Designing a minibinder against RimM

Our target is RimM from Caldisericota, a 16S rRNA processing protein that helps the small ribosomal subunit mature. The site has a helical face, where hydrophobic side chains lie among charged ones, and a neighbouring stretch of strands.

The target sequence, possibly a single domain, is: MSVLHLKQNVIVKVIVTEKFKEDFKRELSRQLEAAEGKARELKSSLARLVIESAGIQNPTYVESLKARIEEERMLQEAIASDLREKIKEVESLTPDSIYPYTVIEGLVDVDVGDNLFKKIAGVEVLIKDGVVIEIKEGT

We start from this 67-residue minibinder: MSEYEREYAALSEQQQRQFRLFRRLYYRRRGEDEDDASDEDDLHVLRQFLYFPDGNFFSFFFFFFRA

The two are predicted to dock like this:
Amino acid sequence: MSVLHLKQNVIVKVIVTEKFKEDFKRELSRQLEAAEGKARELKSSLARLVIESAGIQNPTYVESLKARIEEERMLQEAIASDLREKIKEVESLTPDSIYPYTVIEGLVDVDVGDNLFKKIAGVEVLIKDGVVIEIKEGT
Amino acid sequence: MSEYEREYAALSEQQQRQFRLFRRLYYRRRGEDEDDASDEDDLHVLRQFLYFPDGNFFSFFFFFFRA
Repeated sequence: MSVLHLKQNVIVKVIVTEKFKEDFKRELSRQLEAAEGKARELKSSLARLVIESAGIQNPTYVESLKARIEEERMLQEAIASDLREKIKEVESLTPDSIYPYTVIEGLVDVDVGDNLFKKIAGVEVLIKDGVVIEIKEGT
Repeated sequence: MSEYEREYAALSEQQQRQFRLFRRLYYRRRGEDEDDASDEDDLHVLRQFLYFPDGNFFSFFFFFFRA
């Protein structure tokens, strides 16, 4: 076989329906609750570490541990902040509009006679409630 | 100045904040230490980030891990 097997990006767009908004908001809310819960746990752990480490003679180790806990806490807060914004965005989406949902990796075969740049430019897939409506190739 | 540094600096402040979050999630998903990443590694990650218009990358990370 003389076919090249290359990777391409598959842009996934969805038609906004009430089912999509409901499902996507539910998932985003679940992830938000997880991030908020983790951030609260890390904040409590940090506060306890500060109290329990008072007078410990190895301050470099304790400061390293505090820094790691704080770094993870800040990551969870950043996730939560972005999720709150995304939930508001999804709530305001216009019915029947097209929403750029995600990008996934696909495979493309390139053979003699193909236009290489058109093929590796990737594809767009339009989905309505999980059903593929349209596939747009190239450019 | 590396190509990564140039492209990162050209991002808006909001894009830079979103990219930093994307970058942390990207390396975390792969089980890699972001502190060990080269500029060439980061350039690849930055170009992946730029495929997500308006920073719509949560479905990429969360949807793939939901199953």

On the target's helical face, L75, A78, I79 and L83 sit alongside acidic E72, D82, E85 and E89 and basic K86. The target's strands contribute N9, I11 and the run from Y99 to V103. Every structure and every effect on binding here is a computer model's judgement, not a measurement. Each round mutates the best binder so far, which we call the working design.

Round 1 tries R24→K in the binder's second helix, where the arginine rests against target L75. The variant comes out behind in the prediction, so R24 stays. The model cannot place this binder with any confidence, leaving no new contacts to inspect. Since lysine keeps the charge, arginine's reach or flat guanidinium group may be what matters.

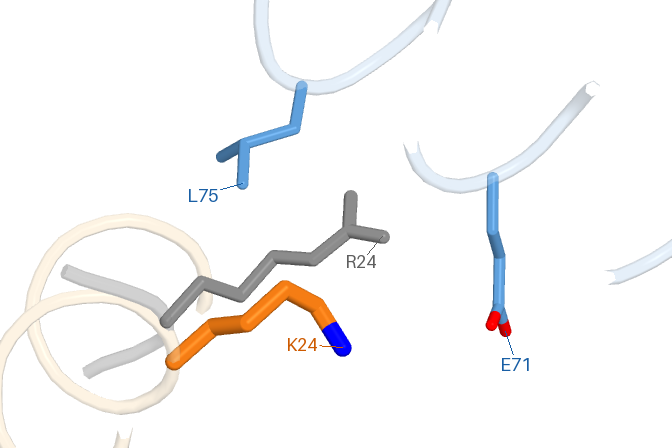
R24→K near target E71 and L75, with the old side chain in gray, the new one in orange and target residues in blue. Here and below, any dashes link polar atoms that lie close in one sampled model; a bond that most other predictions lack is treated as absent in the text.

Round 2 pairs Q18→R in the second helix with Y51→K in the third. The glutamine has no steady partner, while the tyrosine lies against target N9 and V103. This variant is predicted to bind more tightly and becomes the working design. The pose shifts, and R18 leans on target D82 and forms salt bridges with D82 and E89, despite the like charge of K86 nearby. K51 only grazes the strands, while binder Q14 gains a hydrogen bond to target E89 and binder N56 one to the backbone of Y101. Matching the acidic patch is a plausible reason, although the two mutations are not separated.

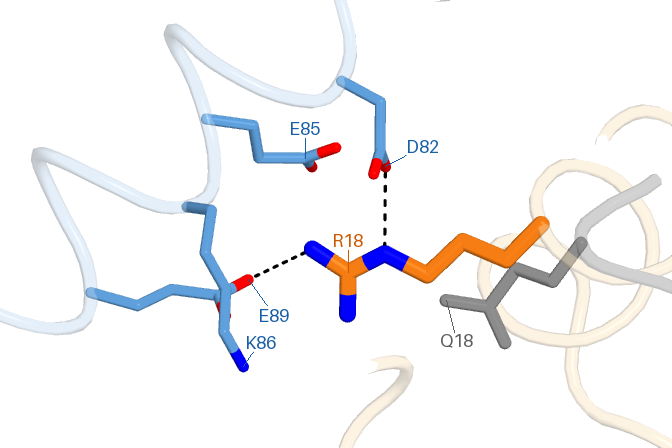
Q18→R beside target D82, E85, K86 and E89.

In round 3, L25→D replaces a second-helix leucine that touches target L75. It falls far behind in the prediction, and we keep the leucine. No reliable pose emerges. A carboxylate is costly to strip of water, and probably suits this hydrophobic part of the target poorly.

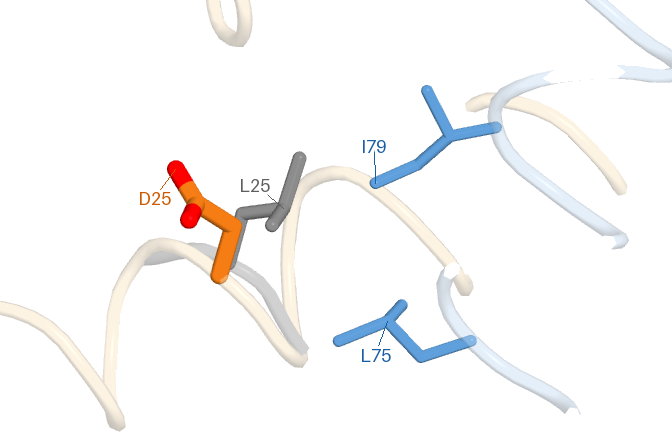
L25→D laid onto the earlier design's pose, with target L75 and I79.

Round 4 makes F62→N in the fourth helix, where the phenylalanine has no lasting target contact in the working design. Predicted binding is about the same, and F62 stays. The asparagine finds no partner either. Elsewhere, binder D54 gains a salt bridge to target K86 while binder F58 loses its packing against D82, so the rearrangements may roughly cancel.

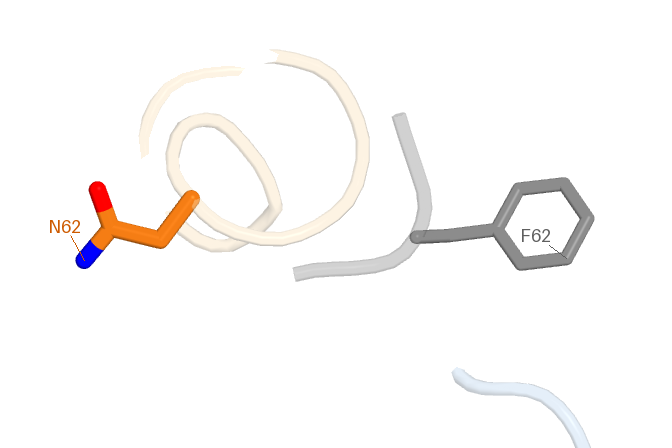
F62→N with the old binder laid onto the new pose and no target residue close enough to draw.

Round 5 brings F58→Y, also in the fourth helix, at a ring that sits against target I79, D82 and L83. The prediction puts it ahead, and we carry it forward. The tyrosine still packs against D82 and L83, and now hydrogen-bonds to D82 as well. It likely suits this boundary because it offers a ring to the hydrophobic surface and a hydroxyl to the acid.

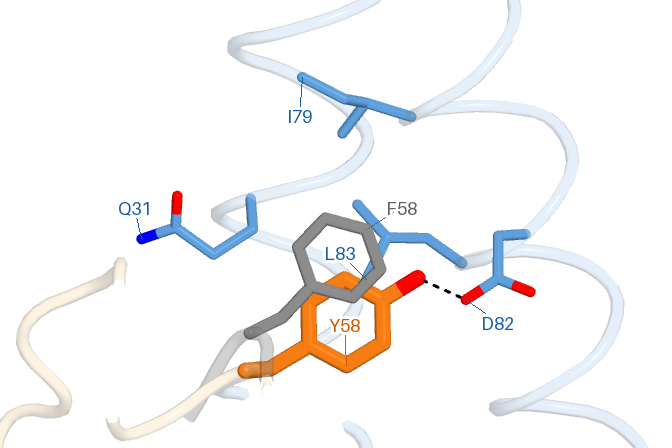
F58→Y among target Q31, I79, D82 and L83.

Round 6 tests L21→I, at a second-helix position covering target A78, I79 and D82. Binding is predicted to tighten, so I21 joins the working design. Isoleucine touches the same residues. Meanwhile binder R18 and the backbone of binder D54 gain contacts with target K86, and binder L25 eases away from L75. The different branching may seat the helix better, but the local contacts alone do not explain the gain.

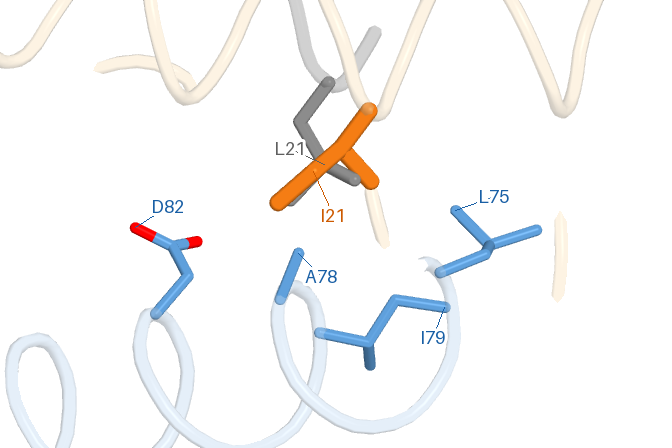
L21→I facing target L75, A78, I79 and D82.

Round 7 makes F62→L, at the phenylalanine with no steady partner. This variant is predicted to bind more weakly and is set aside. Leucine has no partner either, but the pose moves, and binder R18 loses its packing against target D82 and K86 and its salt bridge to E89. The cost seems to be indirect, arising from how the whole binder sits.

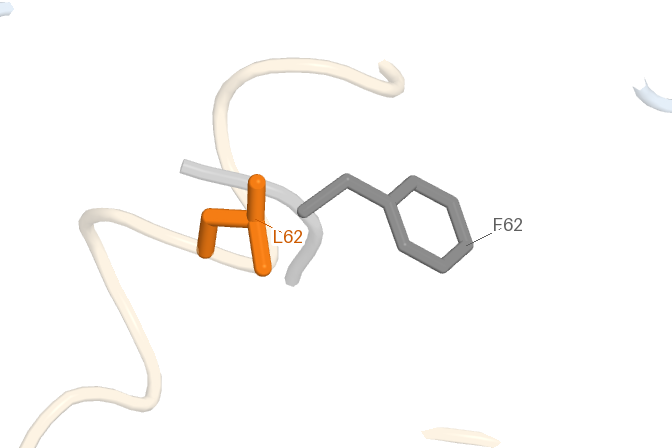
F62→L with the old binder laid onto the new pose and no target residue within drawing range.

Round 8 combines D54→P, in the loop before the fourth helix, with S59→L in that helix. The aspartate's backbone hydrogen-bonds to target K86, and the serine just brushes T102. The pair comes out far behind in the prediction, and neither is kept. L59 packs against target F24, Y101 and T102, but P54 hardly reaches K86, and binder Q14 loses its bond to E89. Proline may restrict the loop while removing a negative charge near K86, though this round alone cannot assign the blame.

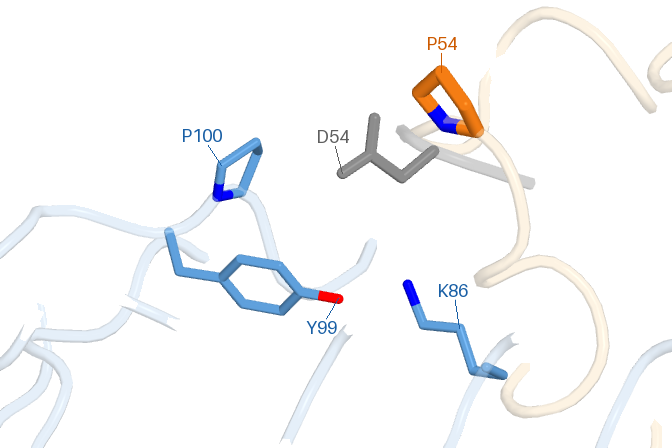
D54→P near target K86, Y99 and P100.

Round 9 takes S59→L alone, again replacing that light touch on target T102. The prediction is essentially level, so serine stays. Leucine packs against T102 with no evident benefit. This suggests that the previous loss came from the proline, or from the combination.

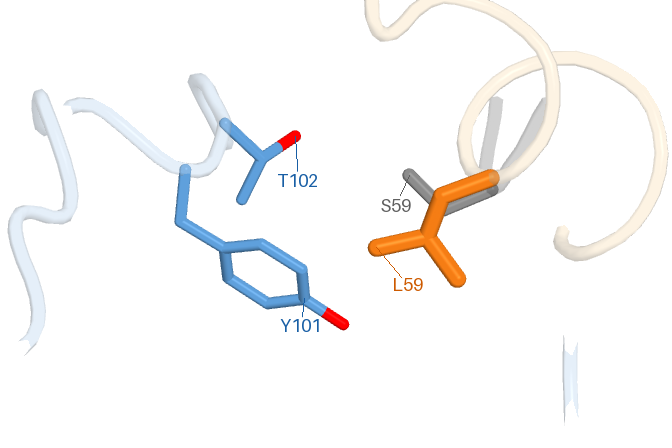
S59→L beside target Y101 and T102.

Round 10 changes the same loop with F52→N and N56→D. The phenylalanine lies on target V103, and the asparagine hydrogen-bonds to K86, Y99 and the backbone of P100 and Y101. Predicted binding is weaker, and the working design stands. N52 still touches V103, while D56 meets target F24 and bonds through its own backbone to Y101 and T102. Binder R18 also loses its bridge to E89. Aspartate lacks asparagine's side-chain hydrogen bond donor, which may explain the rearrangement, but losing the aromatic ring could matter too.

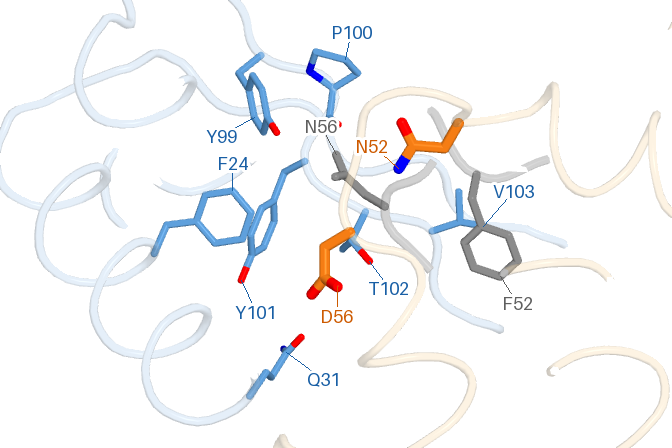
N56→D and F52→N with target F24, Q31 and Y99 through V103.

Round 11 joins L25→I with F62→Y. The leucine now only skims target L75, and the phenylalanine remains without a partner. Together they come out behind in the prediction and are dropped. I25 does pack against L75, and Y62 makes no steady contact, but binder R18 loses the same interactions as in round 7. That loss may outweigh the added packing, and either mutation could be responsible.

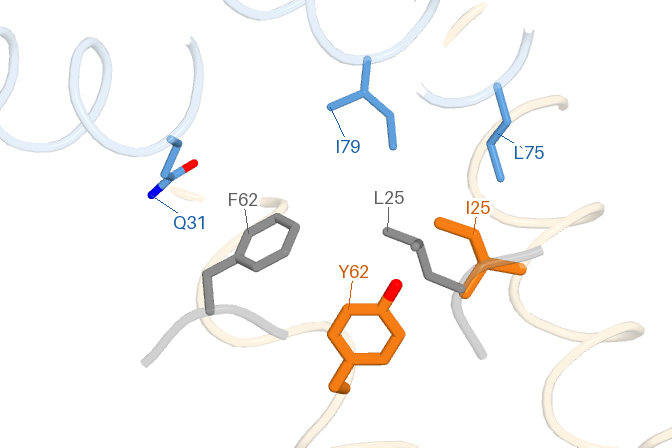
L25→I and F62→Y with target Q31, L75 and I79.

Round 12 applies R18→Q and K51→Y, restoring the starting residues at both positions. The arginine bridges target D82 and E89, while the lysine scarcely meets target N9 and V103. The variant is predicted to bind more weakly, so R18 and K51 remain. Q18 manages a hydrogen bond to D82, and Y51 is as loosely engaged as the lysine was. The missing salt bridges are the likelier cause.

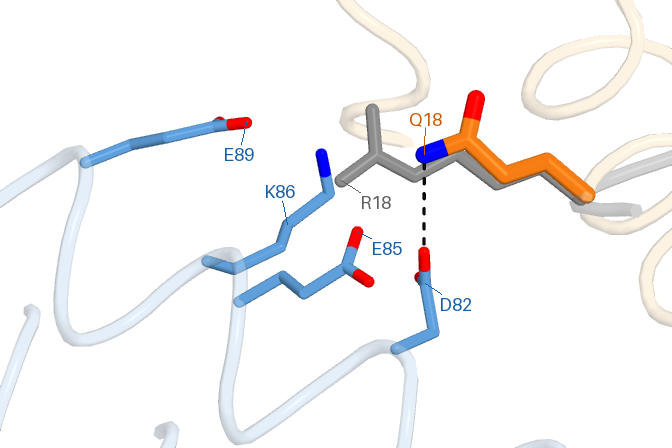
R18→Q beside target D82, E85, K86 and E89.

Round 13 couples D54→I in the loop with F64→I in the fourth helix. The aspartate's backbone bonds to target K86, and the phenylalanine rests on target Q31. The prediction places this pair far behind, and we keep neither. In a shifted pose, I54 makes only glancing contact with K86 and P100, and I64 meets target I104. Binder N56 loses its hydrogen bonds to K86 and Y99. A disturbed loop is a reasonable explanation, though the change at 64 may contribute.

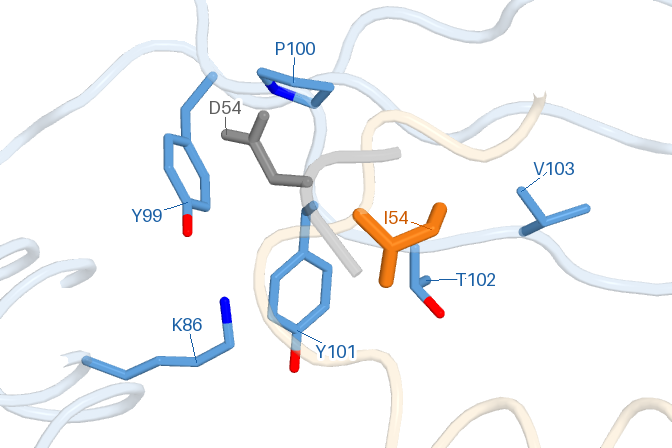
D54→I with target K86 and Y99 through V103.

Round 14 makes R18→Q together with Y58→F. The arginine pairs with target D82 and E89, and the tyrosine bonds to D82 while covering I79 and L83. Binding is predicted to be much weaker, and the working design is unchanged. F58 keeps the packing without the hydrogen bond, and Q18 hardly touches D82. Binder Q14 and R17 also lose their links to E89 and E85, respectively. The pair probably loosens the hold on the whole acidic patch.

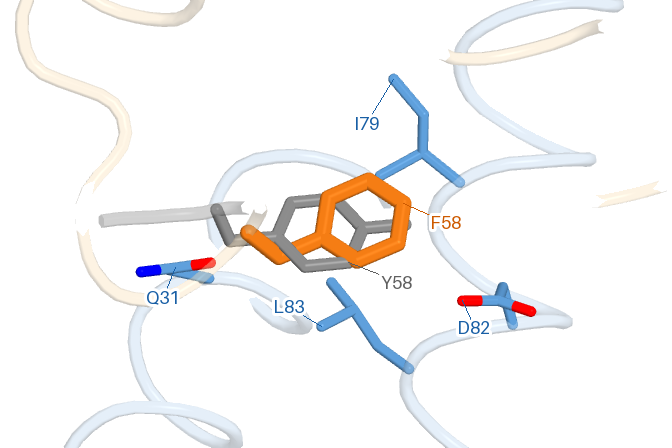
Y58→F among target Q31, I79, D82 and L83.

Round 15 introduces R29→M in the second helix and R66→Q in the binder's tail. Neither arginine has a consistent target contact in the working design. The variant comes out ahead in the prediction, and both mutations are carried forward. Neither new residue engages the target steadily, although binder S59 gains a hydrogen bond to target Q31. The contacts offer no clear explanation.

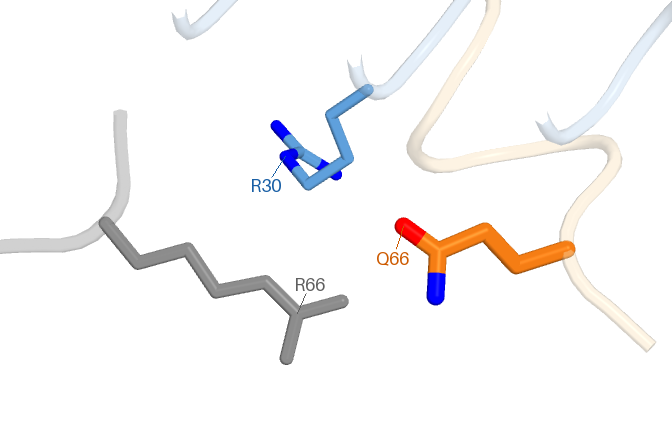
R66→Q near target R30, with the old binder laid onto the new pose.

Round 16 tries R18→K with D54→G. The arginine spans target D82 and E89, and the aspartate now has a salt bridge to K86 and a hydrogen bond to Y99, besides its backbone bond to K86. This variant is predicted to bind far more weakly and is discarded. K18 bridges to D82 but no longer to E89, and G54 retains only the backbone bond. Lysine's shorter reach, the missing carboxylate and a more flexible loop could all contribute.

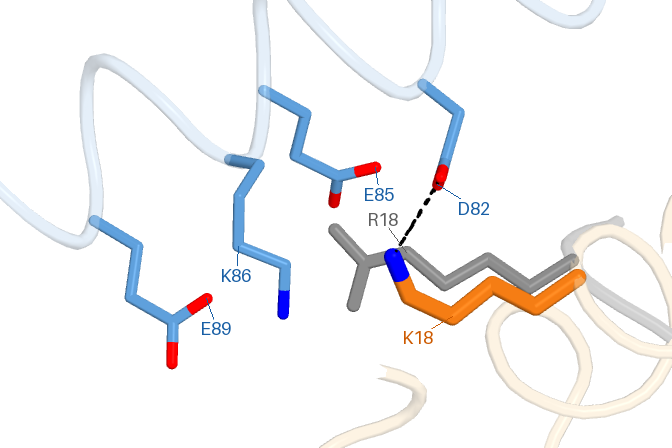
R18→K beside target D82, E85, K86 and E89.

Round 17 makes Y58→F alone, at the ring that lies against target I79, D82 and L83 and hydrogen-bonds to D82. It lands far behind in the prediction, so tyrosine stays. Phenylalanine packs against the same residues, but the hydrogen bond is gone, as are binder R18's packing against K86 and binder S59's bond to target Q31. Together with round 5, this points to the hydroxyl as an important part of the modelled interface.

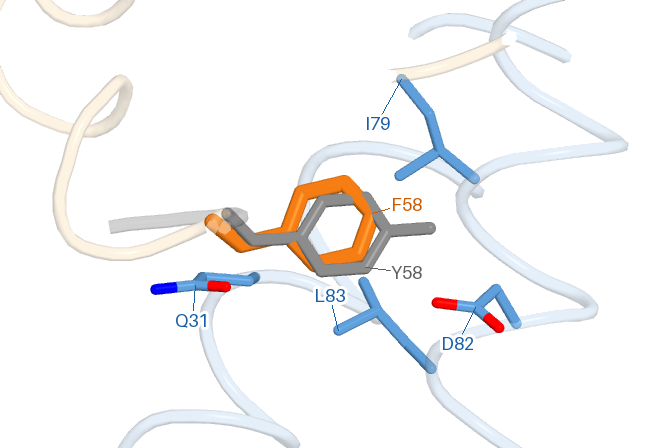
Y58→F with target Q31, I79, D82 and L83.

The best design overall is the one from round 15, carrying Q18→R, L21→I, R29→M, Y51→K, F58→Y and R66→Q. It comes out far ahead of the start in the prediction, and its interface is modelled with confidence.

Its sequence is: MSEYEREYAALSEQQQRRFRIFRRLYYRMRGEDEDDASDEDDLHVLRQFLKFPDGNFYSFFFFFFQA

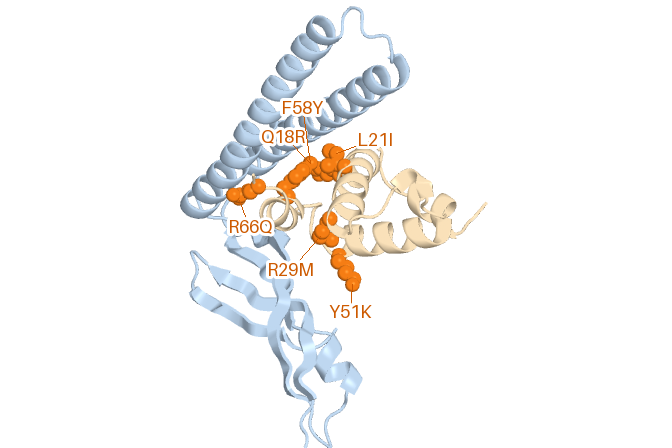
The whole final complex, with the target in pale blue, the binder in pale orange and side chains that differ from the start as orange spheres.

So what does this target want from a binder? On the helical face, the predictions favor tyrosine at binder position 58, with its ring on target I79 and L83 and its hydroxyl at D82, and isoleucine at 21 against A78 and I79. Single mutations support both choices. They also favor arginine at 18, spanning target D82 and E89, although that position only ever changes alongside another. Arginine is preferred to lysine at 24, against target L75. Binder Q14, R17 and R28 meet further acids on this face, but their roles are untested.

Toward the strands, the predictions favor keeping the binder's loop as it is, with F52 and P53 supplying nonpolar packing around target V103, and D54 and N56 supplying short polar side chains for K86, Y99 and the strand backbone. Every variant that alters this loop falls behind, though each carries two mutations. The predictions also argue against an acid at binder position 25, beside the hydrophobic patch, and show no reward for leucine at 59. Even positions without a steady contact, such as 62, deserve care, because a change there can shift the modelled pose and draw binder R18 away from its partners.